Reading a nanobody interface with a PIN domain protein

The starting design is a nanobody whose CDR loops rest against a largely helical surface of a PIN domain-containing protein from Euryarchaeota. All structures and binding changes here are calculated by a model, with nothing measured.

Target: MIVLDASVIIDSLLPKMRDRYKKSSELLETVSKRGIAIHAPMILKIELASVLSRKKGANIVRRFVDELISEIELISEENLVVAAYNLAFEVKGRAVDLYYITATKLTGSILITNDKIMAKNANKCGVEAYYLIEEFDDVLKRIKEISELS

Starting nanobody: QVQLQQSGGGLVQAGGSLRLSCAASGRTNSTNYIGWFRQAPGKEREFVGGIRSIFGRTTYADSVRGRFTISRDDAKATVYLQMNSLKPEDTAVYYCATLRVFYTPDSLDGYEIWGQGTQVTVSS

Predicted structure:
Amino acid sequence: MIVLDASVIIDSLLPKMRDRYKKSSELLETVSKRGIAIHAPMILKIELASVLSRKKGANIVRRFVDELISEIELISEENLVVAAYNLAFEVKGRAVDLYYITATKLTGSILITNDKIMAKNANKCGVEAYYLIEEFDDVLKRIKEISELS
Amino acid sequence: QVQLQQSGGGLVQAGGSLRLSCAASGRTNSTNYIGWFRQAPGKEREFVGGIRSIFGRTTYADSVRGRFTISRDDAKATVYLQMNSLKPEDTAVYYCATLRVFYTPDSLDGYEIWGQGTQVTVSS
Repeated sequence: MIVLDASVIIDSLLPKMRDRYKKSSELLETVSKRGIAIHAPMILKIELASVLSRKKGANIVRRFVDELISEIELISEENLVVAAYNLAFEVKGRAVDLYYITATKLTGSILITNDKIMAKNANKCGVEAYYLIEEFDDVLKRIKEISELS
Repeated sequence: QVQLQQSGGGLVQAGGSLRLSCAASGRTNSTNYIGWFRQAPGKEREFVGGIRSIFGRTTYADSVRGRFTISRDDAKATVYLQMNSLKPEDTAVYYCATLRVFYTPDSLDGYEIWGQGTQVTVSS
């Protein structure tokens, strides 16, 4: 199983980002083809809606977000909040980072992100986490290992 | 529960133009990317181009770049393929299809809902 944050999904939608777009798109297709489950905290839905609504109408964005998250196992805050709260006293990360780190711990997943700070904070918490942009080949190798063990 | 209804097409002389339409109906959650494919007799279905609903981004195969244009009318839930400077080798059945999220546009196995097909014939 893997946890993805909003940055990977957003970068996969923006061809002008070039390298970030290519790496994010290839990752998502590989994960989908190998049938690897994608988990994320429910806040992902809000993050996607917030970013995408800036230039398009609410109905278009709502449909688009609904399609994106239909392939993701969302974890409700009621299952995360206590552990994320306790983690906040050990790691000085953003609240959003703590939800992603906690979701990764609870599912026994790896965390893949295009946010270098989130990846660093997750590793400090003992979570296997990757900054996709600089660790792309390692991530793909790890994805192959995960799909072969399942 | 998405259905794709295609229209347009027909016979045209080389150098001419046609516009194909792909109208989505039913629950439209699965229409965030519409791709166009074509299949000539005896050949495999090939990617022509597509459009993602968010930001209106388009992608084209090299063989049609500069001649074909894809546009979207969100109010009508319709995607258009404008084909200009048509050549006899453009003769094919043209299909529109929806792409699953997390698949790249040129990945045929990512497309799950297909239109019925529209014949385009370009005479020399």

Residues are numbered sequentially along each chain, without an antibody numbering scheme, and changes always refer to the binder. In CDR1, Asn32 meets target Phe64 and Glu67. CDR2 lies against target Leu13, Leu52, Lys56 and Phe64, while CDR3 runs from target Glu71 across to Glu29 and Lys33. Each step modifies the current lead, initially this design.

Q: What follows from p.Asn32Asp in CDR1 with p.Arg100Lys in CDR3?

A: Predicted affinity decreases sharply, and no reliable pose emerges. Binder Asn32 hydrogen-bonds to target Glu67, and Arg100 forms a salt bridge with target Glu71. Aspartate may repel Glu67, and lysine has a shorter reach than arginine, but their effects cannot be separated.

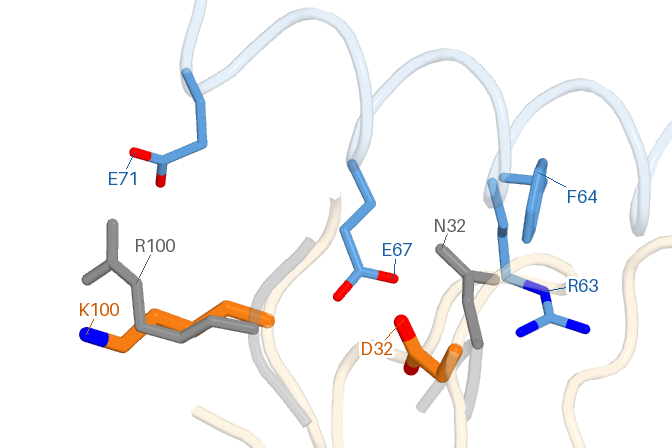
p.Asn32Asp and p.Arg100Lys with target Phe64, Glu67 and Glu71; close-ups show old side chains gray, new ones orange and target residues blue. Here and below, any dashes link polar atoms that lie close in one sampled model; only those that persist from model to model count as bonds in the text.

Q: How does p.Ser107Val in CDR3 fare?

A: It is predicted to weaken binding greatly, leaving the placement uncertain. Binder Ser107 hydrogen-bonds to Glu29 on a target helix. Valine has no hydroxyl, so it probably deprives that carboxylate of a partner while crowding it with hydrocarbon.

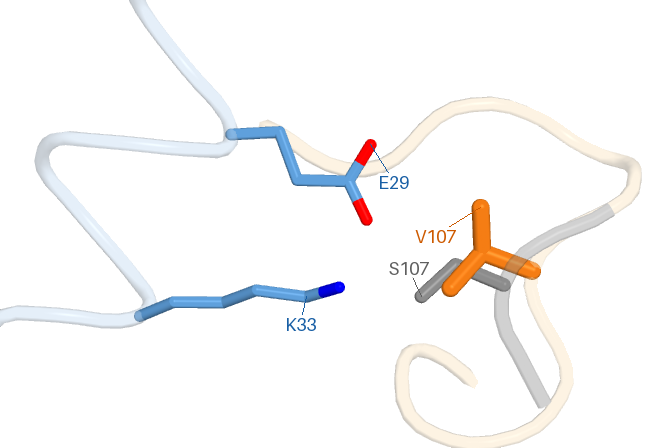
p.Ser107Val with target Glu29 and Lys33.

Q: What about p.Ile54Leu in CDR2 with p.Arg100Tyr in CDR3?

A: The pair is computed to be very unfavorable, with no dependable pose. Binder Ile54 sits against target Leu52, Lys56 and Phe64, where leucine's different branching may fit poorly. Tyrosine also cannot reproduce Arg100's salt bridge to target Glu71. Either change could be responsible.

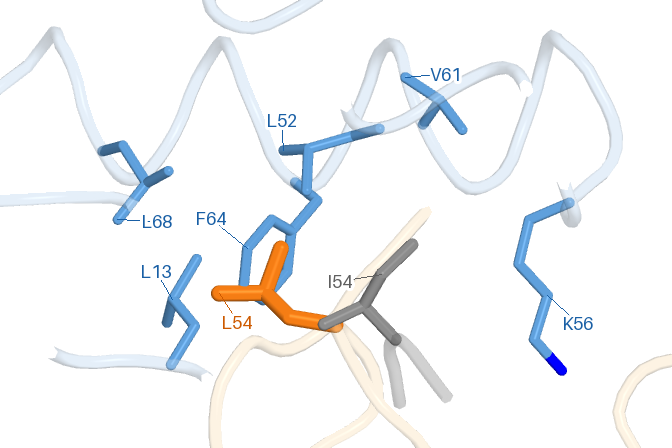
p.Ile54Leu with target Leu52, Lys56 and Phe64.

Q: What happens with p.Arg57Tyr in CDR2 and p.Phe102Asn in CDR3?

A: The modelled interaction gets much weaker, and its geometry is unresolved. Binder Arg57 rests on target Pro15, while Phe102 nestles among target Leu28, Ile38, Leu68 and Ile72. A small polar amide seems ill suited to that greasy pocket, although the tyrosine may contribute too.

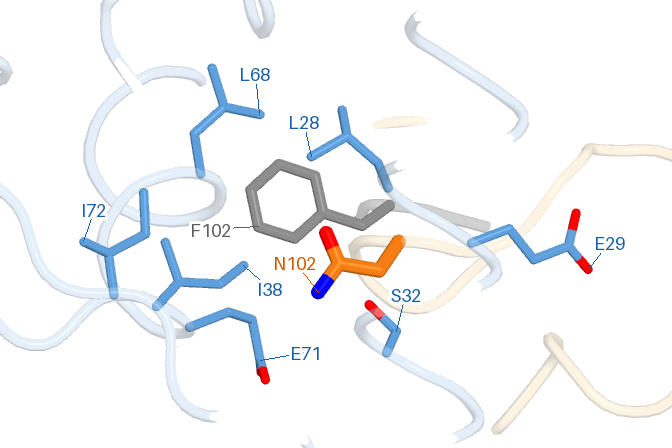
p.Phe102Asn with target Leu28, Ile38, Leu68 and Ile72.

Q: How does CDR1 respond to p.Thr28Phe with p.Asn32Leu?

A: Predicted affinity decreases steeply, and the binder finds no convincing position. Its Thr28 only grazes target Arg63, so little direct contact is at stake there. Leucine at 32 keeps bulk beside target Glu67 without asparagine's hydrogen bonding, a plausible but unisolated cost.

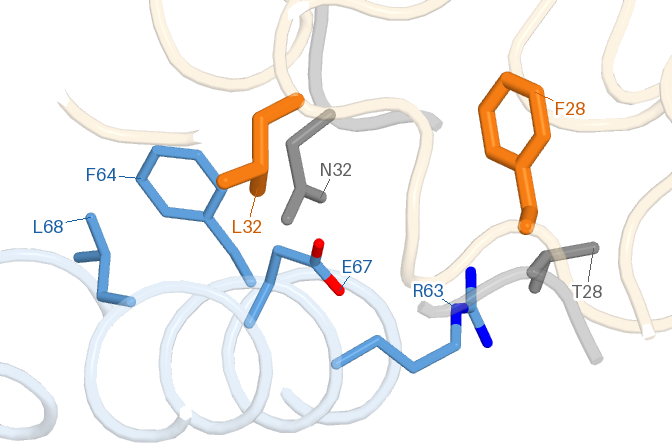
p.Thr28Phe and p.Asn32Leu with target Arg63, Phe64 and Glu67.

Q: What does p.Gly56Asp in CDR2 do?

A: It is predicted to strengthen binding and gives the current lead. Binder Gly56 has no lasting target contact, whereas aspartate forms a salt bridge with Lys56 in a target loop. That charge pairing probably explains the gain. The bridge between binder Arg100 and target Glu71 disappears, suggesting it is dispensable.

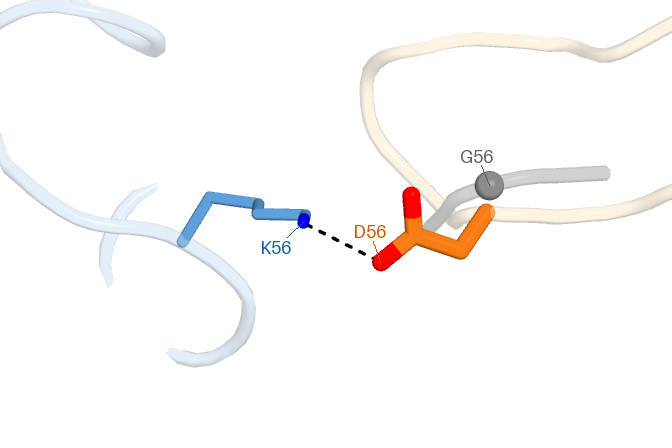
p.Gly56Asp with target Lys56.

Q: With Asp56 in place, what comes of p.Thr104Ile and p.Pro105Asp in CDR3?

A: Together they are computed to be highly unfavorable, and no pose can be trusted. Binder Thr104 touches target Ser25 and hydrogen-bonds to target Glu29 through both backbone and side chain. Isoleucine lacks the hydroxyl. Pro105 only brushes target Tyr21, but replacing its rigid ring could loosen the loop.

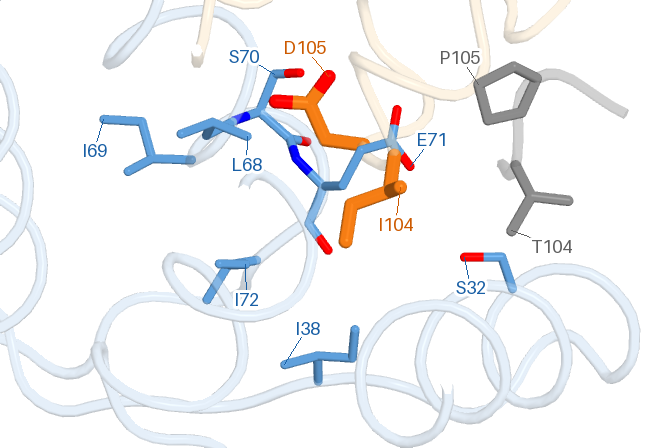
p.Thr104Ile and p.Pro105Asp with target Ser32, Ile38 and Glu71.

Q: What is the effect of p.Ile54Val with p.Phe55Asp in CDR2?

A: The modelled interaction gets stronger, and both changes join the current lead. Binder Val54 keeps isoleucine's packing against target Val61 and Phe64 but leaves target Lys56. Asp55 gives up phenylalanine's contacts with target Leu13, Leu14, Leu52 and Lys55, and merely skims target Arg54.

Meanwhile, binder Arg52 gains a hydrogen bond to the target Leu13 backbone and packing against target Phe64. Framework Asp74 switches its salt bridge from target Lys56 to Arg63, and binder Thr104 leaves target Ser25. Smaller side chains may let CDR2 settle better, though neither change can take sole credit.

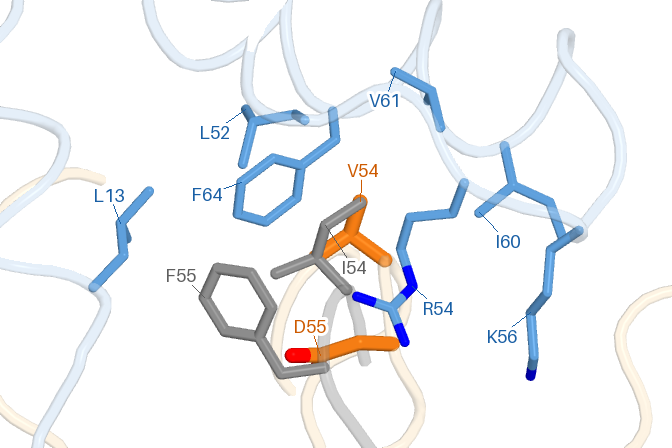
p.Ile54Val and p.Phe55Asp with target Leu13, Arg54, Val61 and Phe64.

Q: How do p.Thr31Asp and p.Asn32Gly in CDR1 fare?

A: Predicted affinity increases, so the current lead takes both. Binder Asp31 lightly touches target Glu67, where threonine had no steady contact. Gly32 surrenders asparagine's packing on target Phe64 and Glu67 but hydrogen-bonds to Glu67 through its backbone.

Binder Ser53 gains a backbone hydrogen bond to target Lys56, and binder Asp56 now packs against that lysine. Less helpfully, framework Arg72 brings positive charge near it, and Asp74 loses its bridge to target Arg63. The pair may let both loops seat more closely.

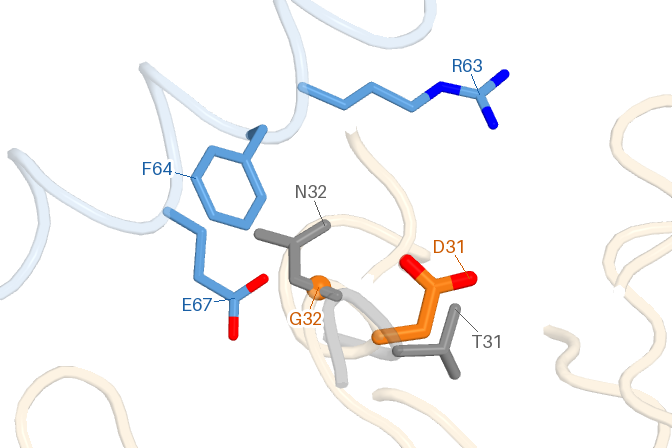
p.Thr31Asp and p.Asn32Gly with target Arg63, Phe64 and Glu67.

Q: What does p.Asn29His in CDR1 do?

A: Predicted affinity stays about the same, and the current lead is kept. Binder Asn29 brushes target Arg63, Asp66 and Glu67, while histidine rests against Glu67. Binder Arg100 also regains its bridge to target Glu71. Extra contacts evidently need not bring a net benefit.

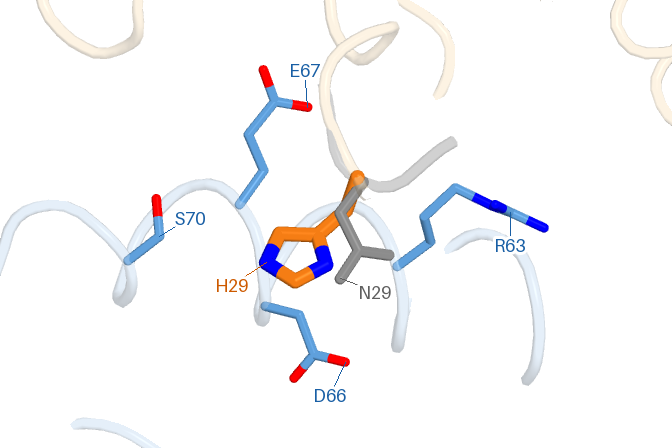
p.Asn29His with target Arg63, Asp66 and Glu67.

Q: What follows from p.Asp55Glu in CDR2 with p.Thr104Ser in CDR3?

A: This pair is predicted to weaken binding severely. Binder residue 55 remains peripheral, moving from target Lys56 toward Leu13 and Leu14. Ser104 keeps the backbone hydrogen bond to target Glu29 but loses the side-chain one, perhaps because threonine's methyl helps orient the hydroxyl.

Binder Gly32 also loses its bond to target Glu67, and Arg52 its backbone bond to target Leu13 and packing on Phe64. A new salt bridge from binder Asp31 to target Arg63 apparently cannot compensate.

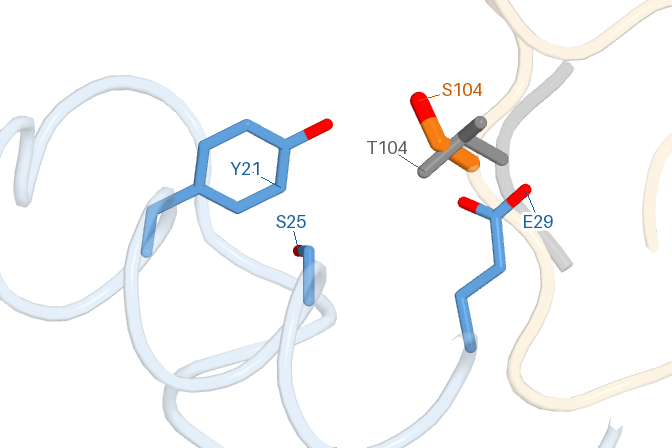
p.Thr104Ser with target Tyr21, Ser25 and Glu29.

Q: What happens with p.Phe102Val in CDR3?

A: Predicted affinity decreases drastically, with no well-defined pose. In the current lead, binder Phe102 contacts target Ile9, Leu28, Ile38, Glu71 and Ile72, and its backbone hydrogen-bonds to that of target Glu29. Valine is hydrophobic but probably too short to fill the pocket. Like the earlier asparagine variant, it points to a need for bulk.

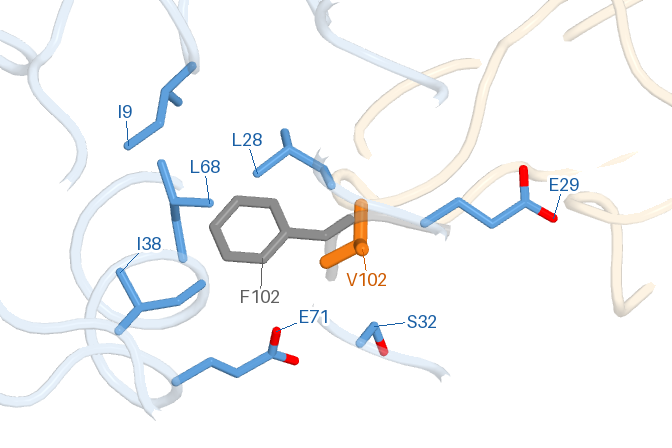
p.Phe102Val with target Ile9, Leu28, Ile38 and Glu71.

Q: How about p.Gly32Asn in CDR1 with p.Val101Ile in CDR3?

A: The modelled interaction gets weaker. Binder Asn32 recovers its contacts with target Phe64 and Glu67 and adds a hydrogen bond to the target Arg63 backbone. Ile101 touches the same target residues as valine: Glu67, Leu68 and Glu71. These contacts do not explain the decline, though added bulk along that helix might.

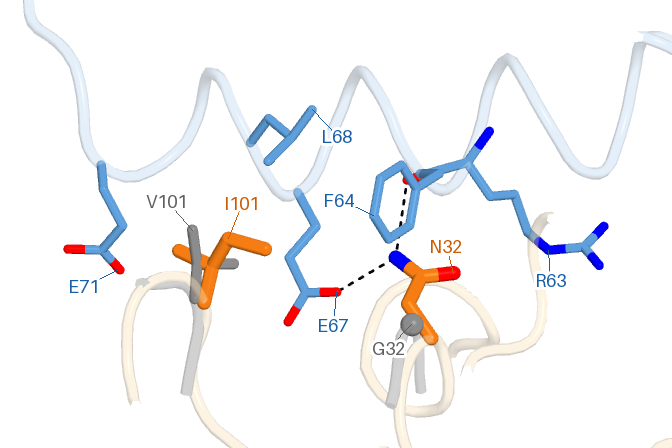
p.Gly32Asn and p.Val101Ile with target Arg63, Phe64, Glu67 and Leu68.

Q: What comes of p.Asn29Tyr with p.Asp31Thr in CDR1?

A: The combination is computed to be unfavorable. Binder Tyr29 loses asparagine's faint target contacts, while Thr31 grazes target Glu67 much as aspartate does. In CDR2, Ser53 loses its backbone bond to target Lys56, and Asp56 stops packing against it. The cost may therefore be indirect, through how the binder sits.

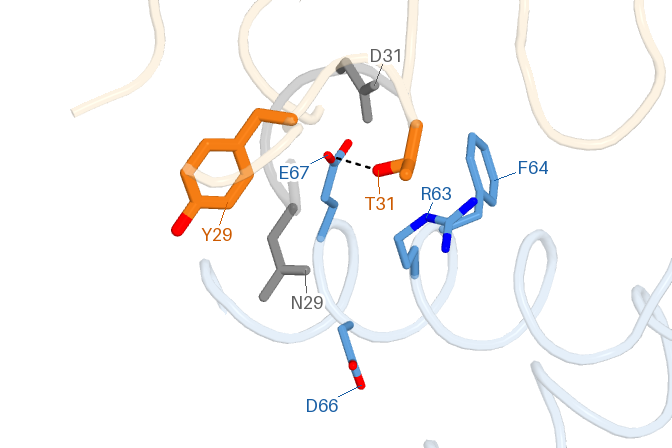
p.Asn29Tyr and p.Asp31Thr with target Arg63, Asp66 and Glu67.

Q: What do p.Asp31Glu in CDR1 and p.Val101Arg in CDR3 do?

A: They are predicted to weaken binding substantially, and no credible pose results. Binder Asp31 is marginal to the interface, but Val101 sits against target Glu67, Leu68 and Glu71. Despite its complementary charge, arginine may be too large there. The longer acid at 31 could also be repelled by target Glu67.

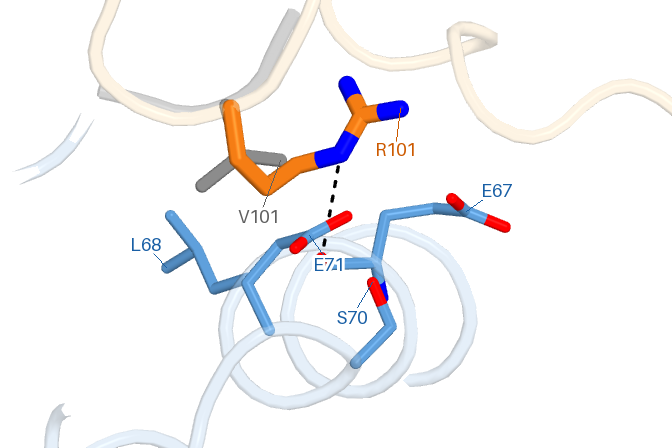
p.Asp31Glu is paired with the illustrated p.Val101Arg, drawn with target Glu67, Leu68 and Glu71.

Q: How does p.Leu99Phe in CDR3 fare?

A: The modelled interaction gets far weaker, and the pose becomes uncertain. Binder Leu99 scarcely reaches target Glu67, so direct contacts offer no explanation. The larger ring may disturb the base of CDR3.

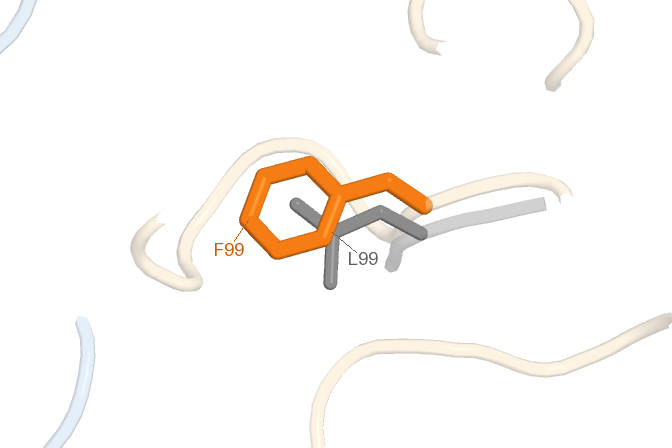
p.Leu99Phe, with no target residue close enough to draw.

The best design overall carries p.Thr31Asp, p.Asn32Gly, p.Ile54Val, p.Phe55Asp and p.Gly56Asp. Its modelled interface is confident, and its predicted affinity is far above that of the start.

Final nanobody: QVQLQQSGGGLVQAGGSLRLSCAASGRTNSDGYIGWFRQAPGKEREFVGGIRSVDDRTTYADSVRGRFTISRDDAKATVYLQMNSLKPEDTAVYYCATLRVFYTPDSLDGYEIWGQGTQVTVSS

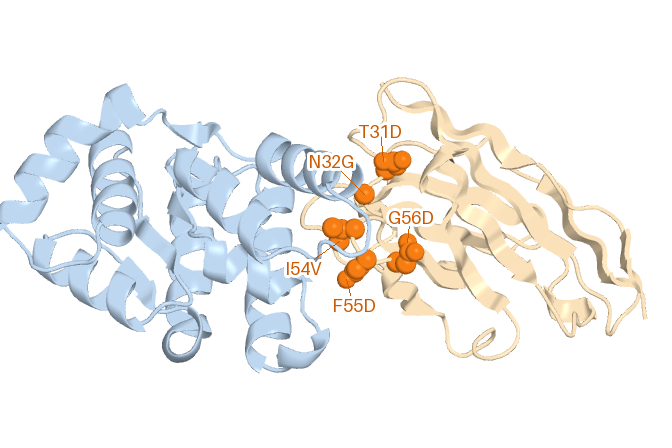
The final complex, with the target pale blue, the binder pale orange and side chains differing from the start as orange spheres.

The predictions favor preserving CDR3. Binder position 102 needs a large hydrophobe such as phenylalanine for the target pocket around Leu28, Ile38 and Ile72. Compact Val101 lies against target Leu68, and Tyr103 covers target Glu29, Ser32 and Lys33. The hydroxyls of binder Thr104 and Ser107 satisfy target Glu29.

In CDR2, the predictions favor an acid at 56 for target Lys56, which also pairs with framework Asp74 in the final model. Binder Val54 and Arg52 cover target Phe64, with Arg52 also bonding to the target Leu13 backbone. Asp55 alongside Val54, and Asp31 alongside a Gly32 whose backbone reaches target Glu67, are supported only as pairs.

The predictions argue against shrinking binder Phe102, removing hydroxyls near target Glu29 or enlarging binder Leu99. More tentatively, they discourage added bulk at binder positions 32 and 101.